# Reading the interface between a minibinder and GlcG

On the GlcG protein from Pseudomonadota, a 67-residue minibinder covers a surface of helices and loops where hydrophobic side chains lie among polar and acidic ones.

Target sequence: MRYSLRLDLADAKRIAREARARAKKLGIFVSVVVLHDSGQLIYLERQDRAQFQTPEVAKGKALTAVMMRKPSKDIEDATLSRPTLATFHDGRLPIQGGYPLVSEDVRAGAIGVSGGTPDQDDQIAHAGAQAL

Starting binder sequence: SEAAYQSFKNLVLAIVELNHAIGMKDAKSALRFLKIIKILAGINGVNSWYEKAKKKYDKFIEELKKQ

Structure prediction before any mutation:
């Protein structure tokens, strides 16, 4: 059995804080979701000004990244070429803004971001991932 | 079923994301969401939802051309 990095709540809050700092620099309001490598929710926040759908969208993006072990942008691109990749019905949403959390080649989980453009969400998710 | 609910929820979320992109006047993102909506509507057997979304997108593009 492989051991994954144990991402805890303090780690998730640190990751979300860095993502939020990047969102502030971009002048946008977001929801941030951090999932354990199992896909289970560790942390979710919606900034007060972020639209109410953004927590669910961010969760779907993060779930895509953790289950597929790739940035959700890669899965979006693949899905546009092979629509059958959208037939997973476990809550993953194959759109850009989700990013896997990997430390020293060990999977820790995923981050998902929603509230800006897909490219902005991806930048914010990547910035959060740097704080792992 | 739970699987059916999750698949339908994703279609609704994609439509909401399309509407948000239109509100931001972000034509590039709106087109990307429309393409995903086409796929999800097909999977859910509700292609008319895609056609409605496409009409809204086409109207948005026409309005952008007037500006």
């Amino acid at each position: 059995m492989r051991y994954s990095l144990r991402l805890d709540l303090a780690d998730a809050k640190r990751i979300a804080r860095e993502a939020r700092a990047r969102a502030k620099k971009l002048g946008i309001f977001v929801s941030v979701v951090v999932l354990h490598d199992s896909g289970q929710l560790i942390y979710l926040e919606r900034q007060d000004r972020a639209q109410f759908q953004t927590p669910e969208v961010a969760k779907g993006k993060a779930l895509t990244a953790v289950m597929m072990r790739k940035p959700s942008k890669d899965i979006e691109d693949a899905t546009l070429s092979r629509p059958t990749l959208a037939t997973f019905h476990d809550g993953r949403l194959p759109i850009q803004g989700g990013y896997p959390l990997v430390s020293e080649d060990v999977r820790a989980g995923a981050i998902g971001v929603s509230g800006g453009t897909p490219d902005q969400d991806d930048q914010i998710a990547h910035a959060g991932a740097q704080a792992l | 079923s739970e699987a059916a609910y999750q698949s339908f929820k994703n279609l609704v979320l994609a439509i909401v994301e399309l509407n948000h992109a239109i509100g931001m006047k972000d034509a590039k993102s709106a087109l990307r969401f429309l393409k995903i909506i086409k796929i999800l509507a097909g999977i859910n057997g509700v292609n008319s939802w895609y056609e409605k979304a496409k009409k809204k997108y086409d109207k948005f593009i026409e309005e952008l051309k007037k500006q």

Binder helix 1 runs past the target's Gln53, Glu56, Val57 and Leu93, while helix 2 covers its Leu80, Ile95 and Pro118. All structures and binding effects here are predicted by computation, not measured. Each trial edits the working design, meaning the best binder so far, and is compared with it.

## The middle of helix 1

Q: What happens on changing the binder's glutamate 17 to arginine?

A: The edit is predicted to be very harmful. Glu17 hydrogen-bonds to target Gln53 and rests against target Val57. With the longer, positive arginine, the binder cannot be placed reliably, so Glu17 stays.

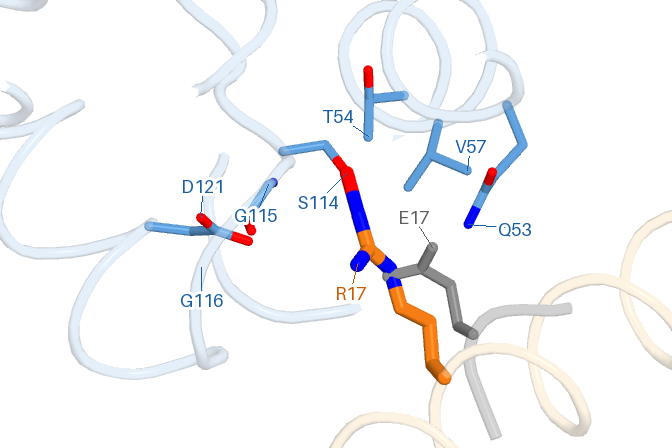
Glutamate 17 to arginine, with the old side chain gray, the new one orange, and target residues including Gln53 and Val57 blue. In every panel, a dashed line is a polar contact in that particular model; the text counts only contacts that most of the models share.

Q: How does glutamate 17 to lysine fare?

A: It too is predicted to be very harmful and is dropped. Again no dependable bound arrangement emerges, suggesting that this site tolerates long, positive side chains poorly.

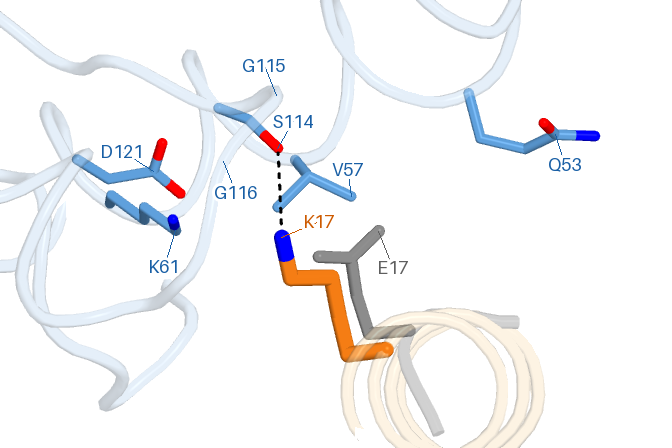
Glutamate 17 to lysine, near target Gln53, Val57 and Lys61.

## The face of helix 2

Q: What is the effect of serine 29 to glycine?

A: This is predicted to be very helpful, and Gly29 enters the working design. Ser29 lay against target Pro118, which glycine only grazes. Binder Met24 and Asp26 now reach target Gly116 and Thr117, respectively, although contacts elsewhere with target His89, Gly91 and Ile95 are lost. Removing the side chain probably lets the binder settle closer to the loop before Pro118.

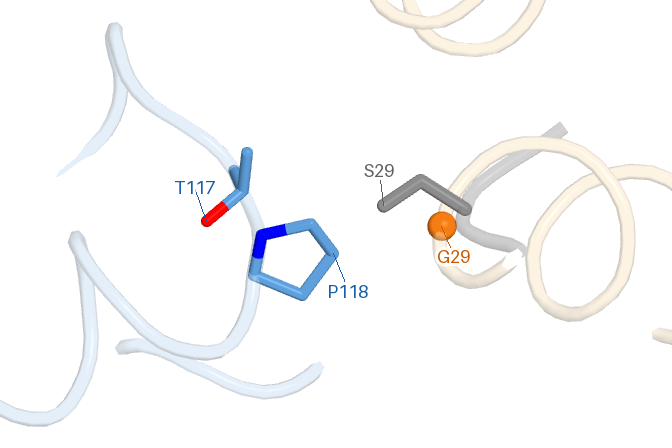
Serine 29 to glycine, beside target Thr117 and Pro118.

Q: Further along, what does isoleucine 36 to leucine do?

A: It is predicted to be harmless but brings no gain, so Ile36 remains. The side chain trades target Leu80 for target Ile95, plausibly an even exchange of hydrophobic partners.

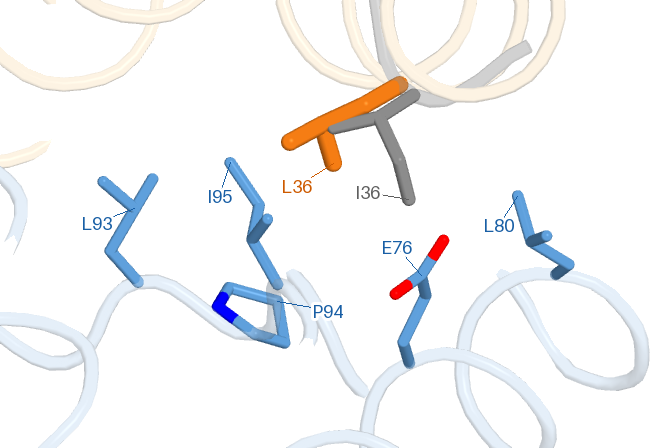
Isoleucine 36 to leucine, with target Leu80 and Ile95.

Q: What follows from changing lysine 28 to methionine?

A: The change is predicted to be very harmful and is discarded. Lys28 forms a salt bridge with target Asp119. Methionine is similarly long but uncharged and finds no lasting partner, which suggests that the charge pairing matters.

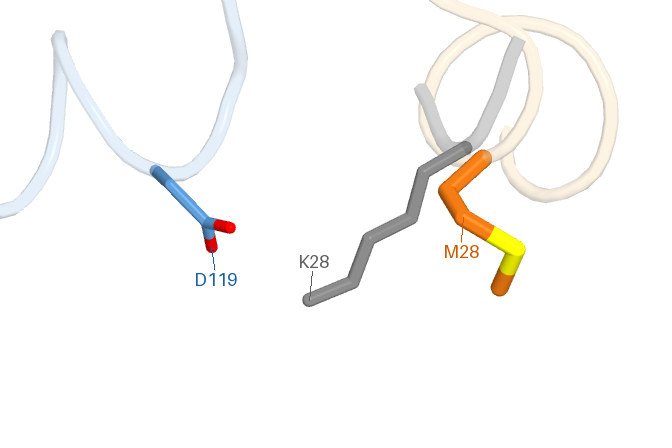
Lysine 28 to methionine, with target Asp119.

## Around target Gln53

Q: Back on helix 1, what comes of glutamate 17 to glutamine?

A: Glutamine is predicted to be very harmful, so glutamate stays. The neutral amide preserves both the hydrogen bond to target Gln53 and the contact with target Val57, leaving the result unexplained by contacts. The negative charge itself may be important.

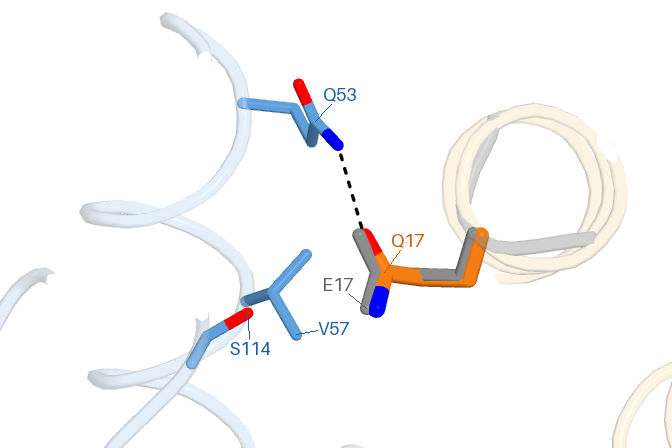
Glutamate 17 to glutamine, near target Gln53, Val57 and Ser114.

Q: Next door, how does valine 16 to leucine compare?

A: It is predicted to be helpful, and Leu16 joins Gly29 in the working design. Both valine and leucine lean on target Gln53, but the longer leucine may cover it better. Binder Ile36 also regains its contact with target Ile95.

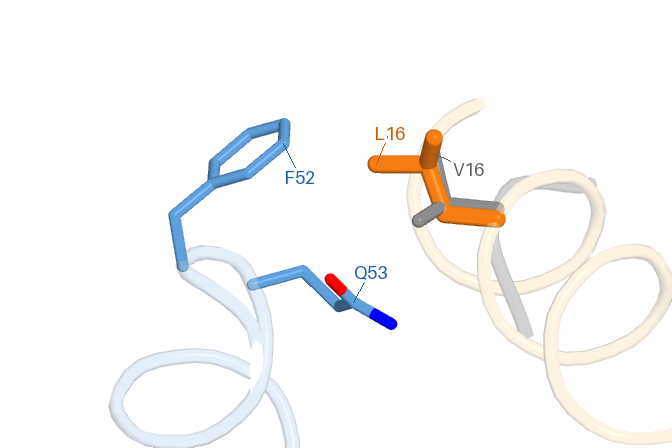
Valine 16 to leucine, beside target Phe52 and Gln53.

## Around target Pro118 and Asp119

Q: On helix 2, what does glycine 29 to methionine do?

A: This edit is predicted to be very harmful, and Gly29 is retained. Methionine touches target Thr117 and Pro118, and binder Arg32 also meets that proline. However, binder Met24 and Asp26 lose their hold on the adjoining target loop, and binder Leu13 leaves target Leu93. Like serine, methionine may act as a spacer between the proteins.

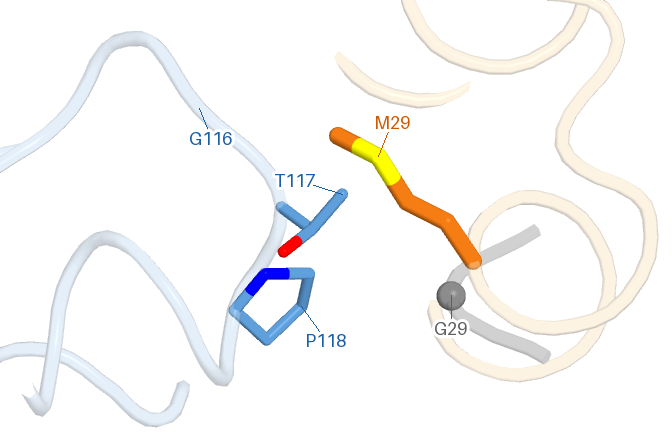
Glycine 29 to methionine, with target Gly116, Thr117 and Pro118.

Q: With binder Leu16 now present, what happens with lysine 28 to methionine?

A: Once more it is predicted to be very harmful and is left out. The salt bridge to target Asp119 disappears as before, with nothing steady replacing it.

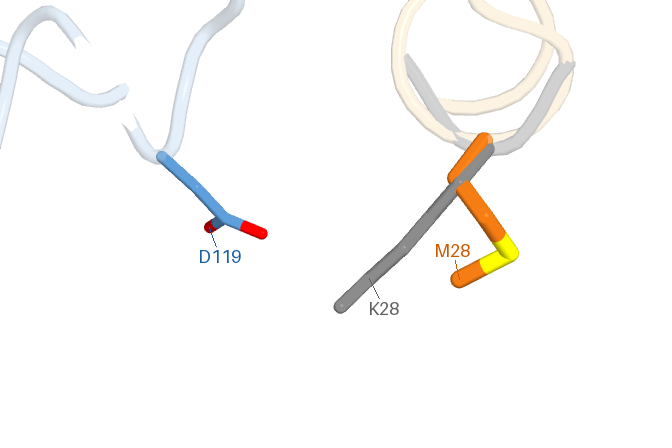
Lysine 28 to methionine, shown with target Asp119.

Q: In helix 1, what results from glutamate 17 to proline?

A: Proline is predicted to be very harmful and is not kept. It touches target Pro118 and removes a negative charge near target Asp121, but gives up target Gln53 and Val57. Binder His20 shifts from target Gln51 toward Gly115 and Gly116, while binder Leu13 and Met24 also lose contacts. Lacking a backbone amide hydrogen, proline may additionally distort the helix.

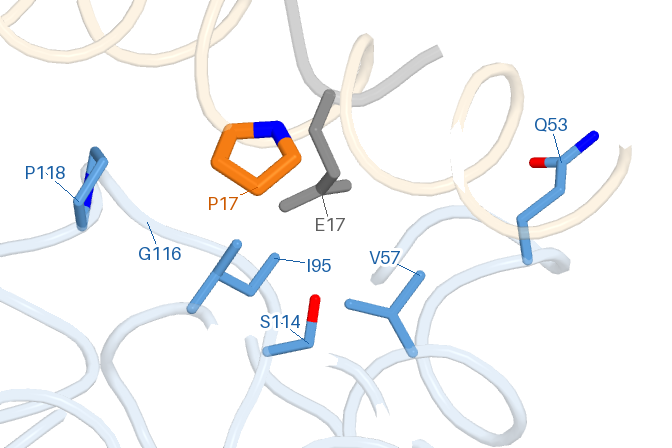
Glutamate 17 to proline, near target Gln53, Val57 and Pro118.

## Target Leu93 and Ile95

Q: Also in helix 1, how does alanine 14 to isoleucine fare?

A: The edit is predicted to be helpful, so the working design now carries Ile14, Leu16 and Gly29. Alanine had no stable target contact, whereas isoleucine reaches target Leu93 and Ile95, probably burying more hydrophobic surface. Binder Leu13 lets go of that leucine, and binder Gln6 regains target Gly91.

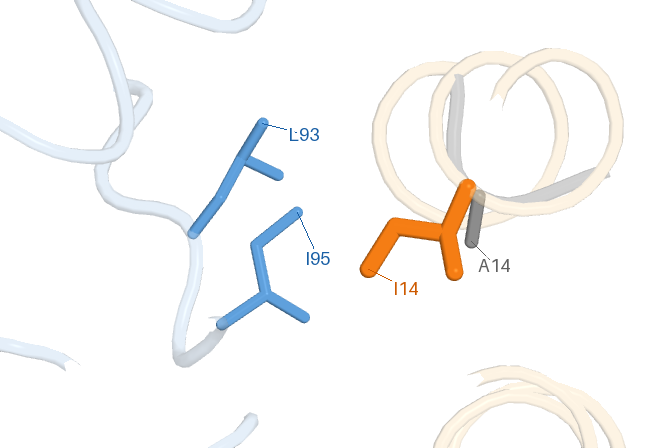
Alanine 14 to isoleucine, beside target Leu93 and Ile95.

## Helices 3 and 2

Q: What is the effect of tryptophan 49 to phenylalanine, in helix 3?

A: It is predicted to be harmless, leaving the working design unchanged. Neither aromatic side chain makes sustained contact with the target, which fits the lack of effect.

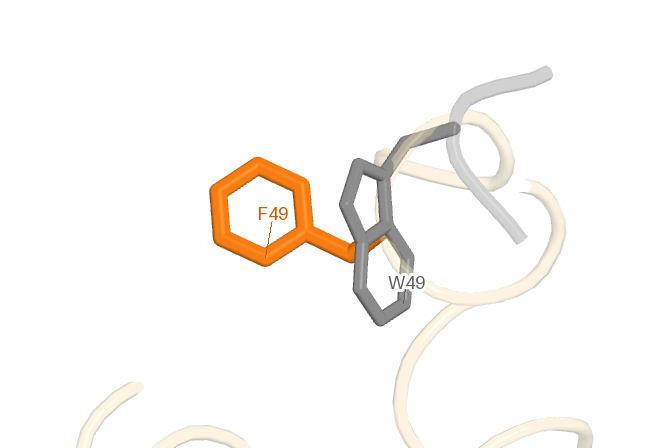
Tryptophan 49 to phenylalanine, with no target residue close enough to draw.

Q: What about lysine 35 to glutamate, in helix 2?

A: Reversing this charge is predicted to be harmless, with no advantage, so Lys35 stays. Either residue rests on target Leu80, presumably through the hydrocarbon part of its side chain rather than the charged tip.

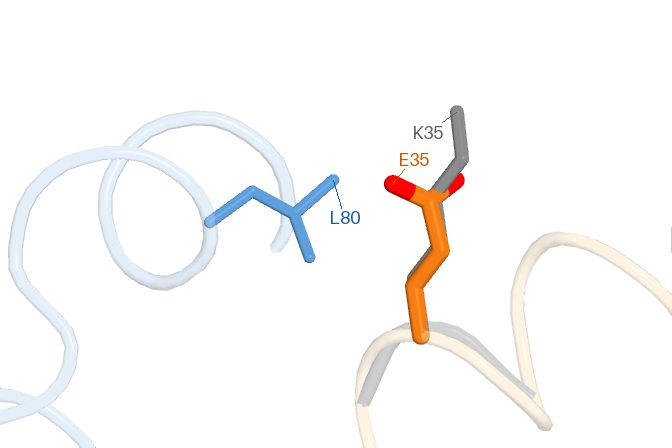
Lysine 35 to glutamate, beside target Leu80.

## Along the face of helix 1

Q: How does leucine 13 to isoleucine compare?

A: The swap is predicted to be very harmful and is rejected. Isoleucine keeps target Glu56 but exchanges target Val57 for Leu93. Binder Ile14 loses that leucine, and binder Glu17, though no longer near target Asp121, loses a hydrogen bond to target Ser114. Branching next to the backbone may disturb how these neighbours fit.

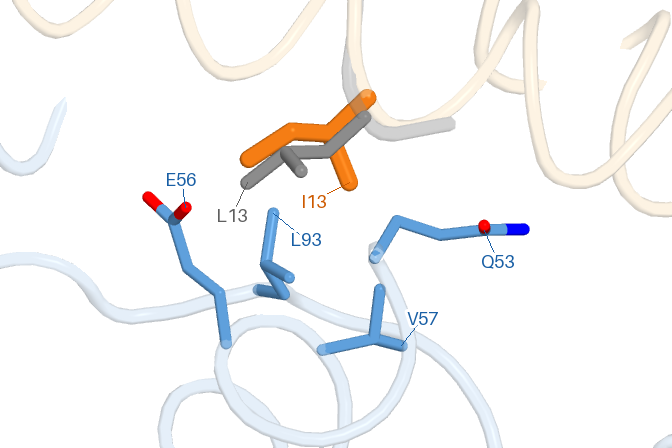
Leucine 13 to isoleucine, with target Glu56, Val57 and Leu93.

Q: What happens with methionine 24 to arginine?

A: Arginine is predicted to be harmless but no better, so Met24 remains. Methionine lies against target Gly116 and Thr117, which arginine merely brushes. Binder His20 loses its hydrogen bond to the backbone of target Gly115, while binder Arg32 gains one to target Gln96, possibly compensating.

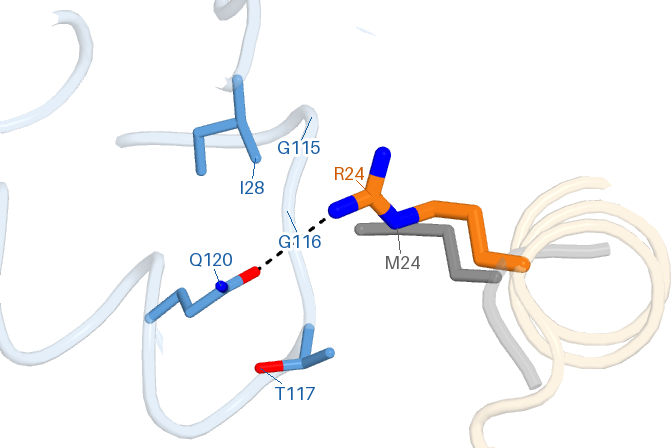
Methionine 24 to arginine, near target Gly115, Gly116 and Thr117.

Q: What comes of leucine 13 to tyrosine?

A: This is predicted to be harmful, though less so than isoleucine, and Leu13 stays. The ring keeps target Glu56 and Val57 and adds Gln53, and binder Arg32 gains a hydrogen bond to target Gln96. Yet binder Lys9 loses its salt bridge to target Glu56, perhaps crowded out by the bulkier side chain.

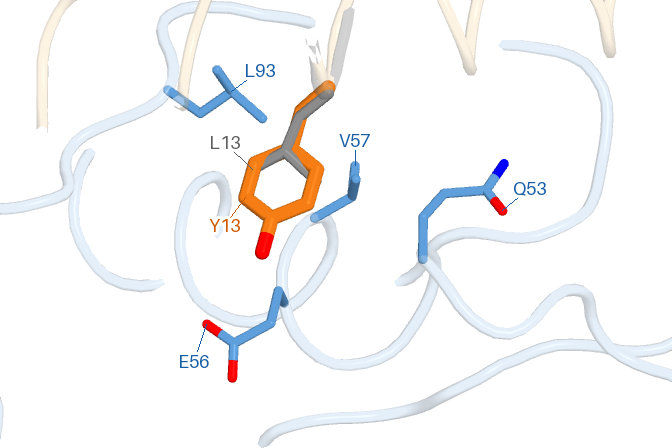
Leucine 13 to tyrosine, with target Gln53, Glu56 and Val57.

Q: What does histidine 20 to tyrosine do?

A: It is predicted to be harmless, without improving on His20, which is retained. Tyrosine loses the hydrogen bond to target Gln51 but still lies against it and still bonds to the backbone of target Gly115. These shared contacts appear sufficient.

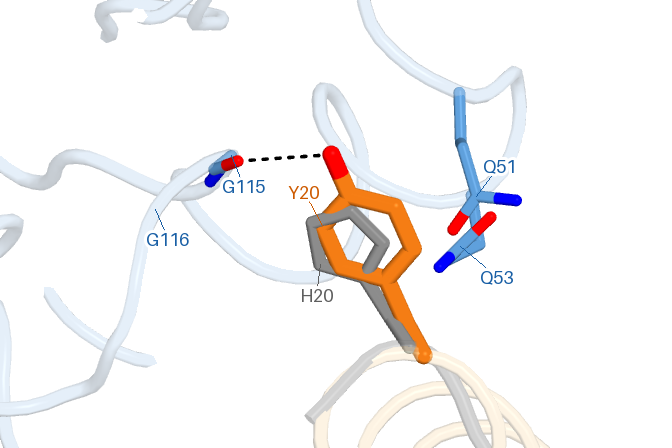
Histidine 20 to tyrosine, near target Gln51 and Gly115.

## The whole interface

The best design overall combines alanine 14 to isoleucine, valine 16 to leucine and serine 29 to glycine. Together they are predicted to be very helpful relative to the start, and the interface is modelled with confidence.

Final binder sequence: SEAAYQSFKNLVLIILELNHAIGMKDAKGALRFLKIIKILAGINGVNSWYEKAKKKYDKFIEELKKQ

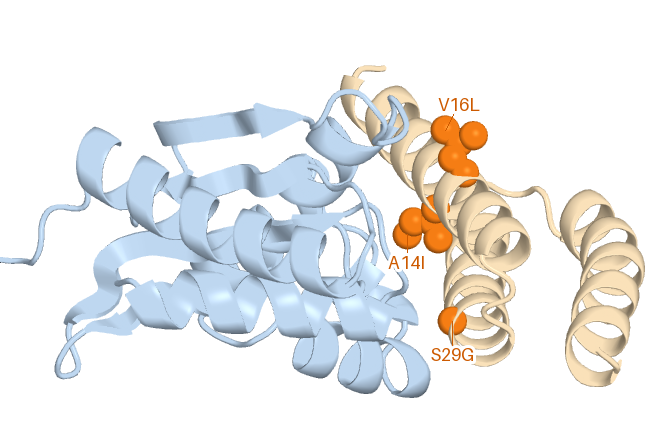
The final complex, with the target pale blue, the binder pale orange and the side chains that differ from the start as orange spheres.

On binder helix 1, the predictions favor Glu17 for hydrogen bonds to target Gln53 and Ser114, surrounded by well-fitted hydrophobic residues: Leu13 against target Glu56 and Val57, Ile14 against target Leu93 and Ile95, and Leu16 over target Gln53. On helix 2, they favor tiny Gly29 opposite target Pro118 and positive Lys28 opposite target Asp119. Binder positions 20, 24, 35, 36 and 49 each tolerate the one alternative tried.

The predictions argue against a positive residue, glutamine or proline at binder position 17, isoleucine or tyrosine at 13, loss of the charge at 28, and added bulk at 29. They favor larger side chains where there seems to be room, and a minimal one where the two proteins draw close.